Interviewer: How does the starting design sit on its target, a minor capsid protein from Lactiplantibacillus?

The target sequence is: MVASLQTTTDILESIYDAIKAFPAGLDPAIPFYASYPETGESMGLEHMAGEQIGSMDMLGNTERTLTYEITYKTQANGISVLNQFATYIASAFDELVSANDSYEINDKPTVTLPIYQGSDDNWNYFSIDINVNIITPY

The 72-residue minibinder starts as: QPPLEPTIEFKRNDDGSVTITATDANGNTVTETVPADDDDDPDEEYELQMRAALEVARALGLEEFVEILESQ

Structure prediction before any mutation:
């Protein structure tokens, strides 16, 4: 049976933990949530809808591309901070390891350049999108 | 020489459509293209792609793929 990605893989937790382990990237005073950013200056990591299947083999092993987004809520210009994350992610995420054997990394991730999404009540929102290529077992 | 491993491949095209190609052990292929979804509904798009994958697998007699795809 092909497993549902949204409920059966620990890939989001794996990505979140890898980002939290990035020693040069986060100011320790800036909260990093596994959700949309919260009150105050913060960052969030979210799974974006719309997985893309790449291939399937006779055993049901399925290559998939998943999209995640980091949003940075700040009163300043967040581009430089997100560029540091993009550089880290582009070099680091091909070594992610599932704790429950629910996926394997198949190829290096791709990361967009940071974009300004808009502002609300003196808060500026910037984001990068991360595409992760994985194989899920049947 | 060893036989090719049968596969089903999914390729996103520049216009947003997805081309699905089954290949059997002899290198024969069957292809179907699913158009881009104007409503941007990921669940409907996924379902259409899986249906097309089933059709191309059936057309080539790829029983293992048919069983996997029907089990969903």
């Amino acid at each position: 049976m092909v497993a549902s990605l949204q409920t059966t893989t620990d890939i989001l937790e794996s990505i979140y933990d890898a980002i939290k382990a990035f020693p040069a990237g986060l100011d320790p005073a800036i909260p990093f949530y596994a959700s949309y950013p919260e009150t105050g200056e913060s960052m969030g990591l979210e799974h974006m809808a719309g997985e893309q299947i790449g291939s399937m083999d006779m055993l049901g092993n399925t290559e998939r591309t998943l999209t995640y987004e980091i949003t940075y809520k700040t009163q300043a210009n967040g581009i430089s901070v997100l560029n540091q994350f993009a550089t880290y992610i582009a070099s680091a995420f091909d070594e992610l390891v599932s704790a429950n054997d629910s996926y394997e990394i198949n190829d290096k991730p791709t990361v967009t350049l940071p974009i300004y999404q808009g502002s609300d009540d003196n808060w500026n929102y910037f984001s990068i999108d991360i595409n992760v290529n994985i194989i899920t077992p049947y | 020489q060893p036989p090719l491993e049968p596969t089903i491949e999914f390729k996103r095209n520049d216009d947003g459509s997805v081309t699905i190609t089954a290949t059997d052990a002899n290198g024969n292929t069957v292809t179907e293209t699913v158009p881009a979804d104007d409503d941007d509904d990921p669940d409907e798009e996924y379902e259409l792609q899986m249906r097309a994958a089933l059709e191309v697998a059936r057309a080539l007699g790829l029983e293992e793929f048919v069983e996997i795809l029907e089990s969903q």

Designer: Its first strand pairs with a target strand, with backbone hydrogen bonds from binder Ile8 and Phe10 to target Met56 and Gly54, respectively. Its first helix meets target Gly50, Gln52 and Ile53, while its second covers target Met56 to Met58, Gly60 and Tyr138. All structures and binding outcomes here are computed, not measured. Each step is compared with the reference, the best design so far.

Interviewer: Would I8F help or hurt the interaction with the target?

Designer: It is predicted to hurt badly. Binder Ile8 helps pair the strands through its backbone bond to target Met56, and with Phe8 the binder cannot be placed reliably. Phenylalanine has the same backbone groups, so perhaps its bulkier ring disturbs the packing that positions the strand. The starting design stays the reference.

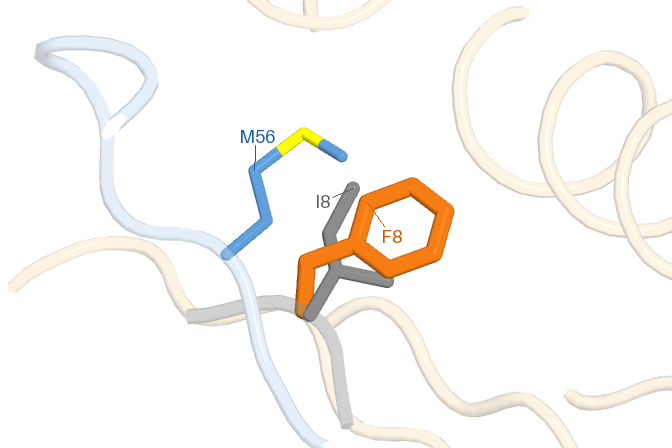
I8F beside target Met56, with the old side chain in gray, the new one in orange and the target in blue. Here and below, any dashes link polar atoms that lie close in one sampled model; the text goes by what most predictions agree on, which may be fewer bonds.

Interviewer: Does F10L make this binder stickier to the target?

Designer: No, far less sticky in the prediction, so it is dropped. Binder Phe10, on the same strand, lies against target Ile53 and Gly54, whereas the leucine variant has no dependable binding arrangement. Glycine lacks a side chain and leaves backbone exposed, which a broad, flat ring may cover better than leucine can.

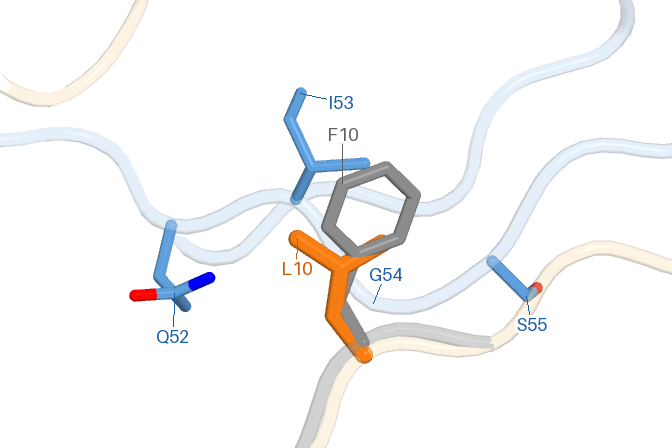
F10L overlaid on the earlier design's pose, with target Gln52, Ile53, Gly54 and Ser55.

Interviewer: Does P6A/L69F gain or lose affinity compared with the reference?

Designer: Neither; predicted affinity is conserved. In the binder's opening loop, Ala6 touches target Met58 as proline does. On the second helix, Phe69 keeps leucine's contact with target Met56 and also reaches target Met1. That added contact brings no clear net benefit, and neither substitution is kept.

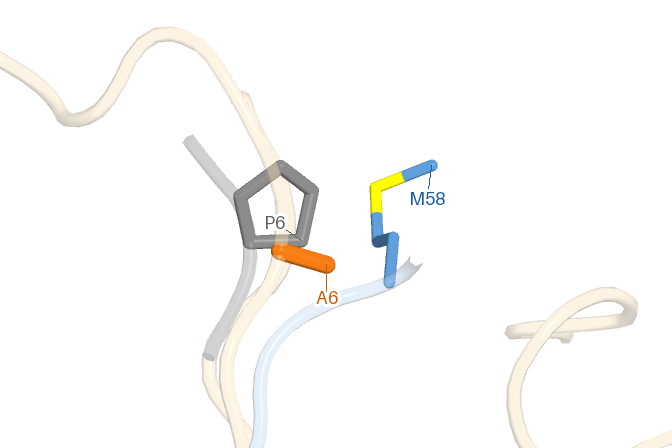
P6A next to target Met58.

Interviewer: Would R12W help or hurt?

Designer: The prediction is that it helps. Binder Arg12, on the first strand, hydrogen-bonds to target Gln52. Trp12 instead rests against that glutamine and hydrogen-bonds to the backbone of target Ile53, although binder Gln49 loses its own bond to target Gln52. A rigid ring offering both surface and a hydrogen-bond donor plausibly suits this spot better than a flexible, charged chain. R12W joins the reference.

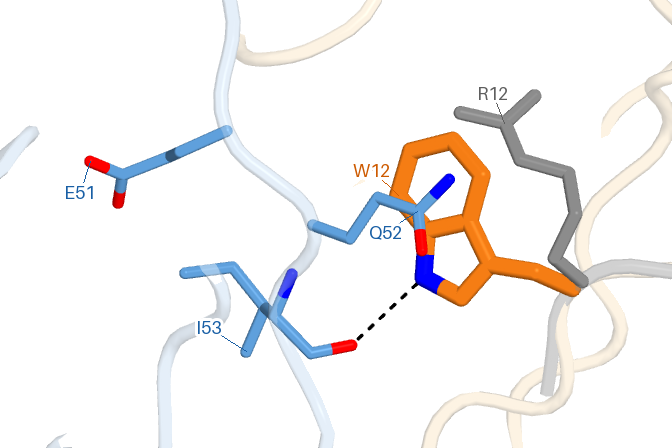
R12W with target Glu51, Gln52 and Ile53.

Interviewer: Is the binder stickier with F10I?

Designer: No, it is expected to be much less sticky. The ring covering target Ile53 and Gly54 is gone, and the modelled complex becomes uncertain. Isoleucine is hydrophobic and generally favors strands, so those qualities alone seem insufficient here. The reference keeps Phe10.

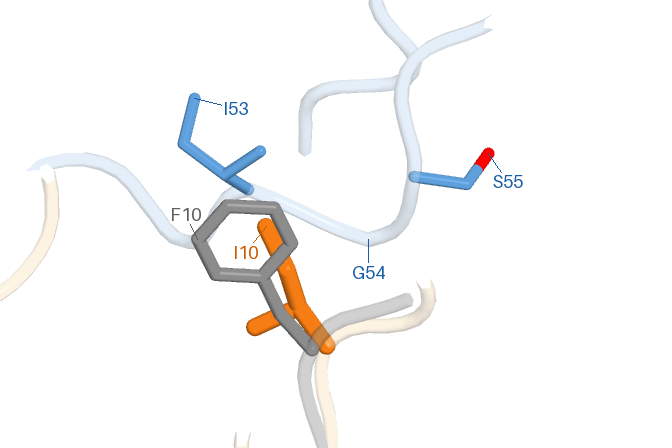
F10I superimposed on the earlier design's pose, with target Ile53, Gly54 and Ser55.

Interviewer: Explain whether T7I/F10W gains or loses affinity against the reference.

Designer: It gains predicted affinity. Binder Thr7 only grazes target Met56, while Ile7 sits against target Ser55. Binder Trp10 keeps phenylalanine's contacts and its backbone bond to target Gly54, and extends across target Ser55 and Met56. Wider coverage of the target strand probably explains the gain, though neither substitution can be credited alone. Both are carried forward with R12W.

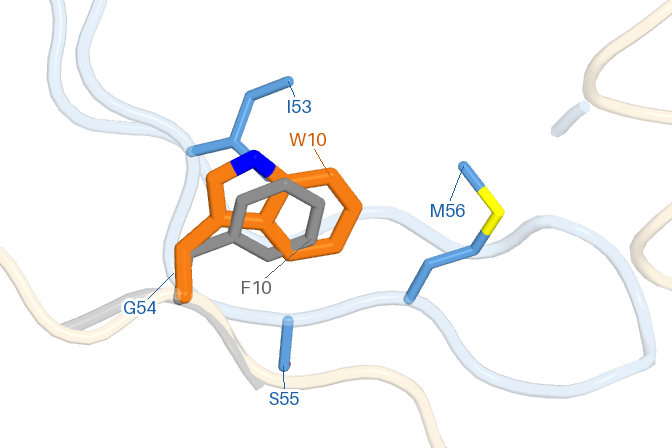
F10W with target Ile53, Gly54, Ser55 and Met56.

Interviewer: Would F65M/I68F help or hurt the interaction?

Designer: It hurts, as modelled. Both sit on the binder's second helix, where Phe65 contacts target Met56, Asp57 and Met58, and Ile68 contacts target Met56, Gly60 and Tyr138. Each replacement loses Met56 and keeps the rest, and binder Gln72 loses a bond to the backbone of target Met1. Uncovering the hydrophobic Met56 may be the cost. The pair is discarded.

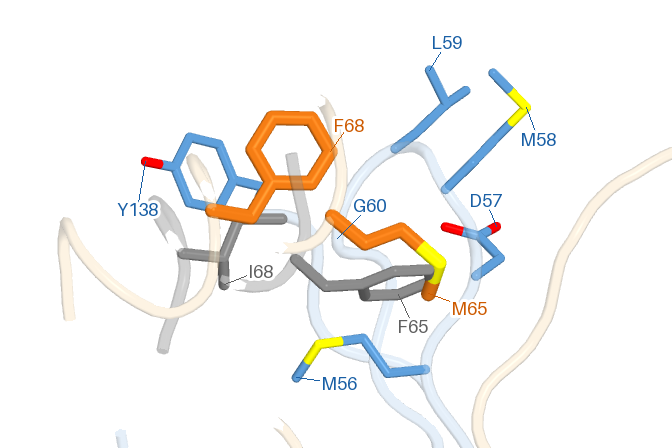
F65M/I68F with target Met56 through Gly60 and Tyr138.

Interviewer: Does E64M make it stickier?

Designer: No, it is predicted to be about equally sticky. Binder Glu64, on the second helix, hardly reaches target Met58, while Met64 settles against it. Two methionines are chemically compatible, but this contact may be too peripheral to matter. The reference is unchanged.

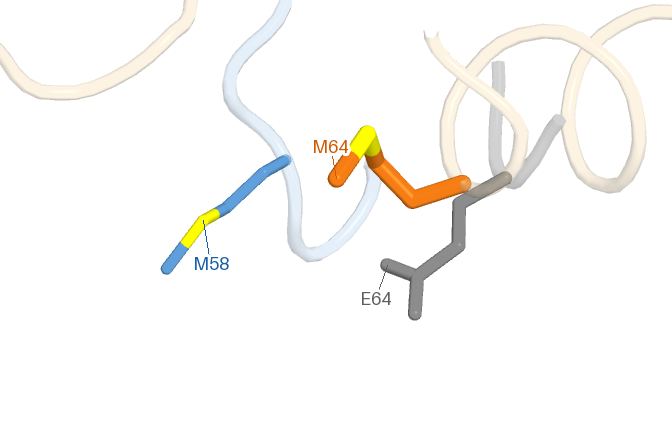
E64M beside target Met58.

Interviewer: Does the Y46H variant gain or lose affinity?

Designer: Neither; computed affinity holds steady. In the current reference, Tyr46 on the binder's first helix touches target Met1, Val2 and Ile53 and hydrogen-bonds to the backbone of the first two. His46 still touches Met1 and Val2 but bonds only to Met1. A smaller polar ring apparently suffices, though Tyr46 stays.

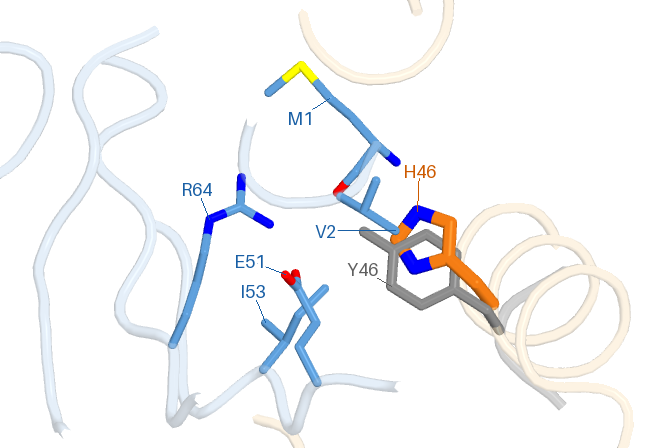
Y46H with target Met1, Val2, Glu51, Ile53 and Arg64.

Interviewer: Would W10M/F65V help or hurt?

Designer: It is predicted to hurt severely. Binder Trp10 and Phe65 together cover the target from Ile53 to Met58, and with both rings replaced no trustworthy placement emerges. That agrees with the earlier losses when position 10 lacks a ring, but the smaller valine could also contribute. Neither is kept.

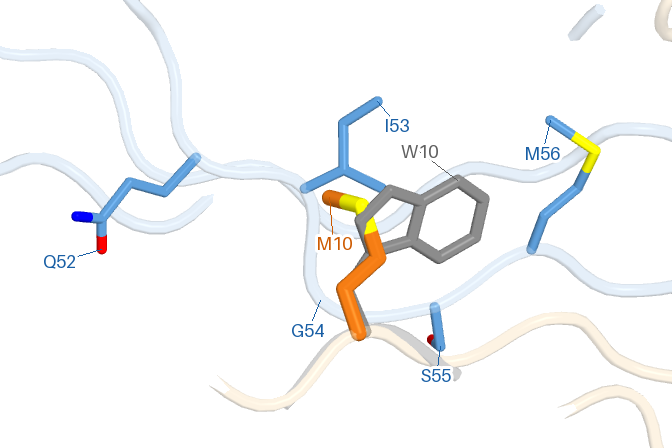
W10M overlaid on the earlier design's pose, with target Gln52 through Met56.

Interviewer: Does I68F by itself make the binder stickier?

Designer: No, less sticky according to the prediction. Binder Ile68 fits against target Met56, Gly60 and Tyr138, while Phe68 retains only Tyr138. The compact, branched chain seems to match this space better than a ring, so Ile68 remains. This substitution could also account for the loss with F65M/I68F, leaving the effect of F65M unresolved.

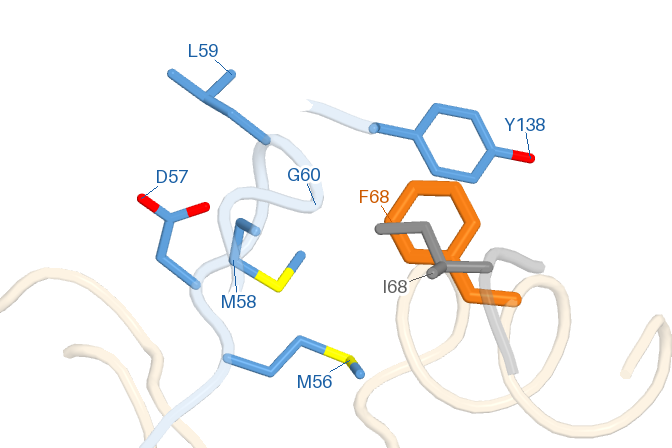
I68F with target Met56 through Gly60 and Tyr138.

Interviewer: Explain whether F65W gains or loses affinity.

Designer: It loses a great deal of predicted affinity and is dropped. Binder Trp65 touches target Met56, Asp57 and Met58 just as phenylalanine does, and even adds a hydrogen bond to the Asp57 backbone. The contacts don't explain the loss; one possibility is that the larger ring fits only with strain.

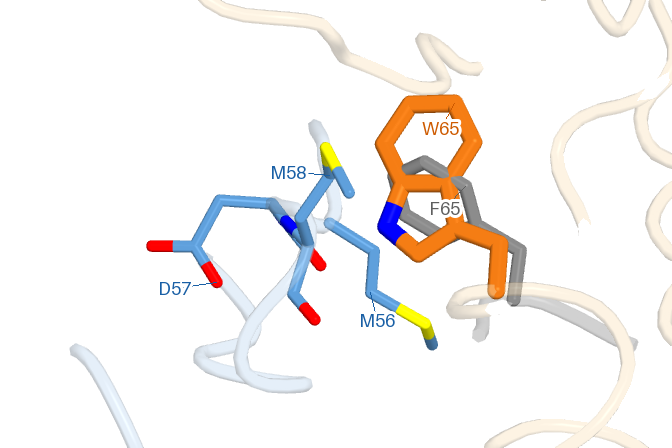
F65W with target Met56, Asp57 and Met58.

Interviewer: Would E64P/Q72A help or hurt the interaction?

Designer: Neither, really, in the prediction. Binder Pro64 makes a contact with target Met58 that glutamate scarcely makes. At the binder's tail, Gln72 lies against target Met1 and bonds to its backbone, while Ala72 merely brushes it. The effects may cancel or both be small, and the reference stands.

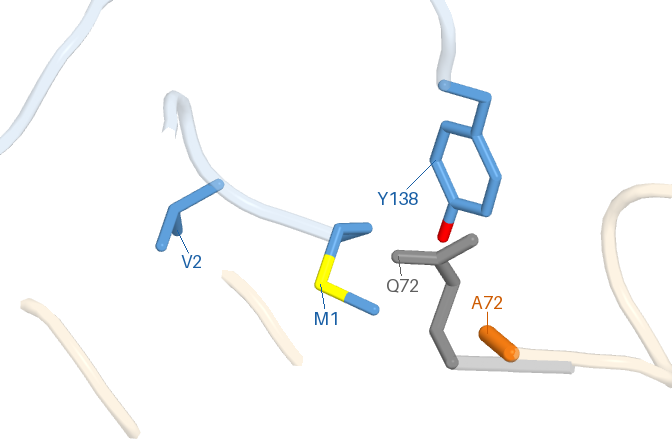
Q72A with target Met1, Val2 and Tyr138.

Interviewer: Does I7Y/W12R make this binder stickier?

Designer: No, it is modelled as less sticky. Binder Tyr7 gives up isoleucine's contact with target Ser55 and only skims Met56. Binder Arg12 makes little contact with target Gln52 and lacks tryptophan's bond to the Ile53 backbone. This fits the earlier gain from R12W, although tyrosine may share the blame. Ile7 and Trp12 stay.

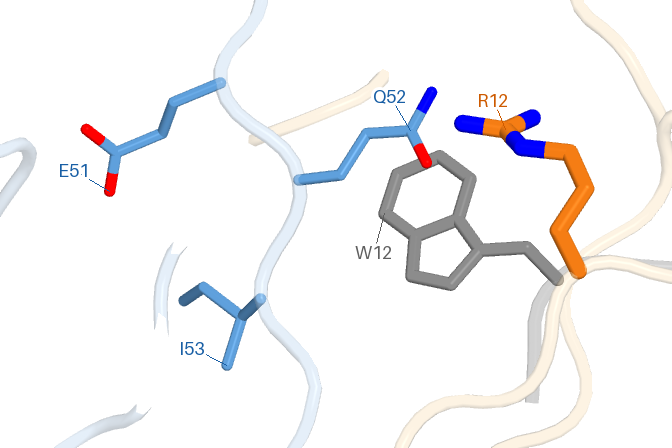
W12R with target Glu51, Gln52 and Ile53.

Interviewer: Is affinity gained or lost with P6F/E67R?

Designer: Predicted affinity is lost. Binder position 6 touches target Met58 with either side chain, and position 67, on the second helix, stays at the fringe of target Tyr138. These contacts offer no explanation. Losing proline's rigidity, adding bulk or reversing a charge might matter, though P6A/L69F tolerates losing the proline. The pair is set aside.

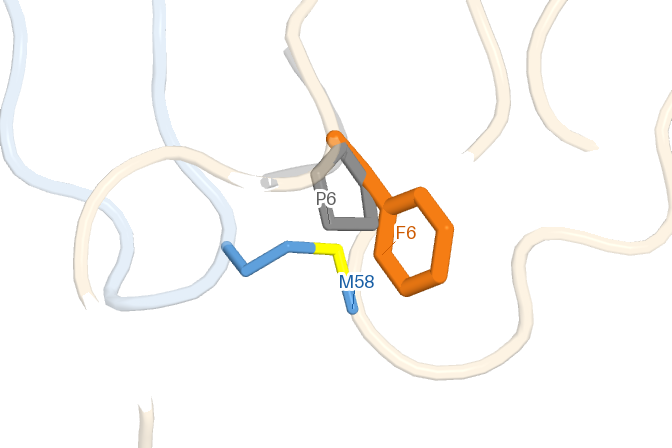
P6F beside target Met58.

Interviewer: Would F65H help or hurt?

Designer: Neither, as computed. Binder His65 keeps phenylalanine's contacts with target Met56, Asp57 and Met58 and adds hydrogen bonds to the backbone of the first two. Those bonds may only repay the cost of taking a polar ring out of water. Set beside F65W, this suggests that ring size matters more here than extra bonds. Phe65 is retained.

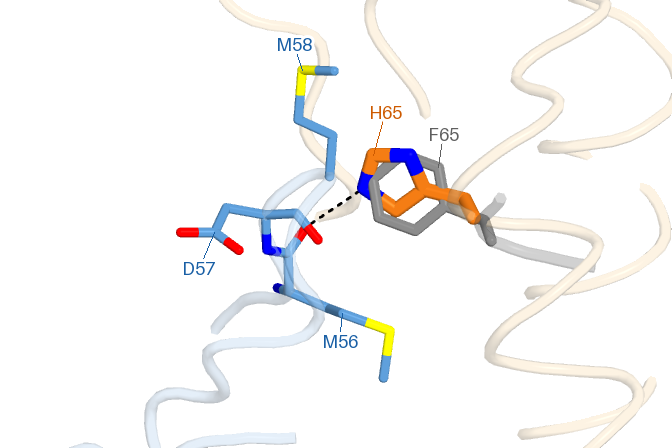
F65H with target Met56, Asp57 and Met58.

Interviewer: Does S71Y make it stickier to the target?

Designer: No, about equally sticky by prediction. Binder Ser71, on the second helix, hydrogen-bonds to target Tyr138, whereas Tyr71 hardly meets it. The bond seems dispensable, perhaps because water can replace it. The reference keeps serine.

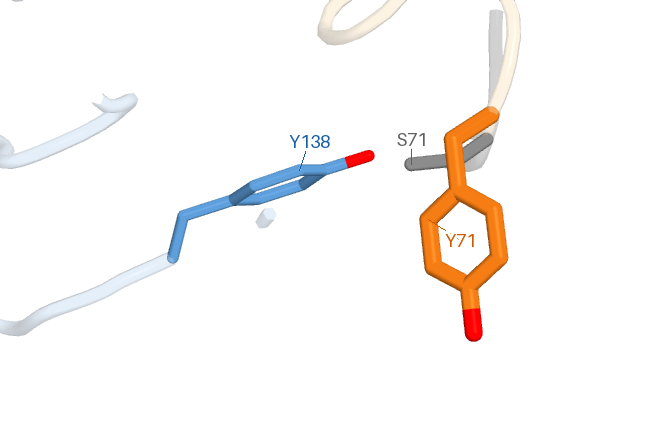
S71Y beside target Tyr138.

Interviewer: Does Q72M gain or lose affinity compared with the reference?

Designer: Neither; expected affinity is conserved. Binder Met72 loses glutamine's bond to the backbone of target Met1, but still touches that residue and reaches target Met56 too. It looks like an even trade of a polar bond for hydrophobic contact, so Gln72 stays.

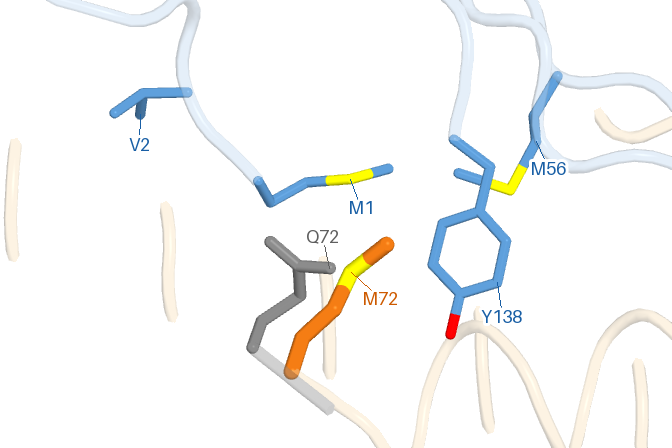
Q72M with target Met1, Val2, Met56 and Tyr138.

Interviewer: Which design comes out best overall?

Designer: The one carrying T7I/F10W/R12W. It is predicted to bind far better than the start, and its interface is modelled with confidence.

Its sequence is: QPPLEPIIEWKWNDDGSVTITATDANGNTVTETVPADDDDDPDEEYELQMRAALEVARALGLEEFVEILESQ

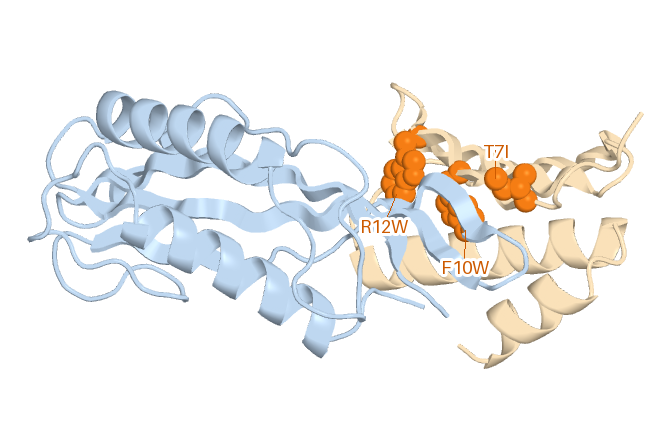
The whole final complex, with the target in pale blue, the binder in pale orange and the T7I/F10W/R12W side chains as orange spheres.

Interviewer: So what does this target want from a binder?

Designer: The predictions favor a binder strand that pairs with the backbone at target Gly54 and Met56 and covers the neighboring surface. On the binder, that means isoleucine at position 8, a broad aromatic ring at 10, and tryptophan at 12 against target Gln52 and Ile53. The best combination tried has Trp10 together with Ile7.

They also favor a close fit of the binder's second helix around target Met56 to Met58, with a single ring, phenylalanine or histidine, at position 65 and a compact isoleucine at 68. Binder positions 46, 64, 69, 71 and 72 tolerate the substitutions tried, some only as pairs, without clear gain.

They argue against non-aromatic side chains at binder position 10, phenylalanine at 8 or 68, and tryptophan at 65. Added bulk or another hydrogen bond appears to pay only where the side chain's shape suits the target surface.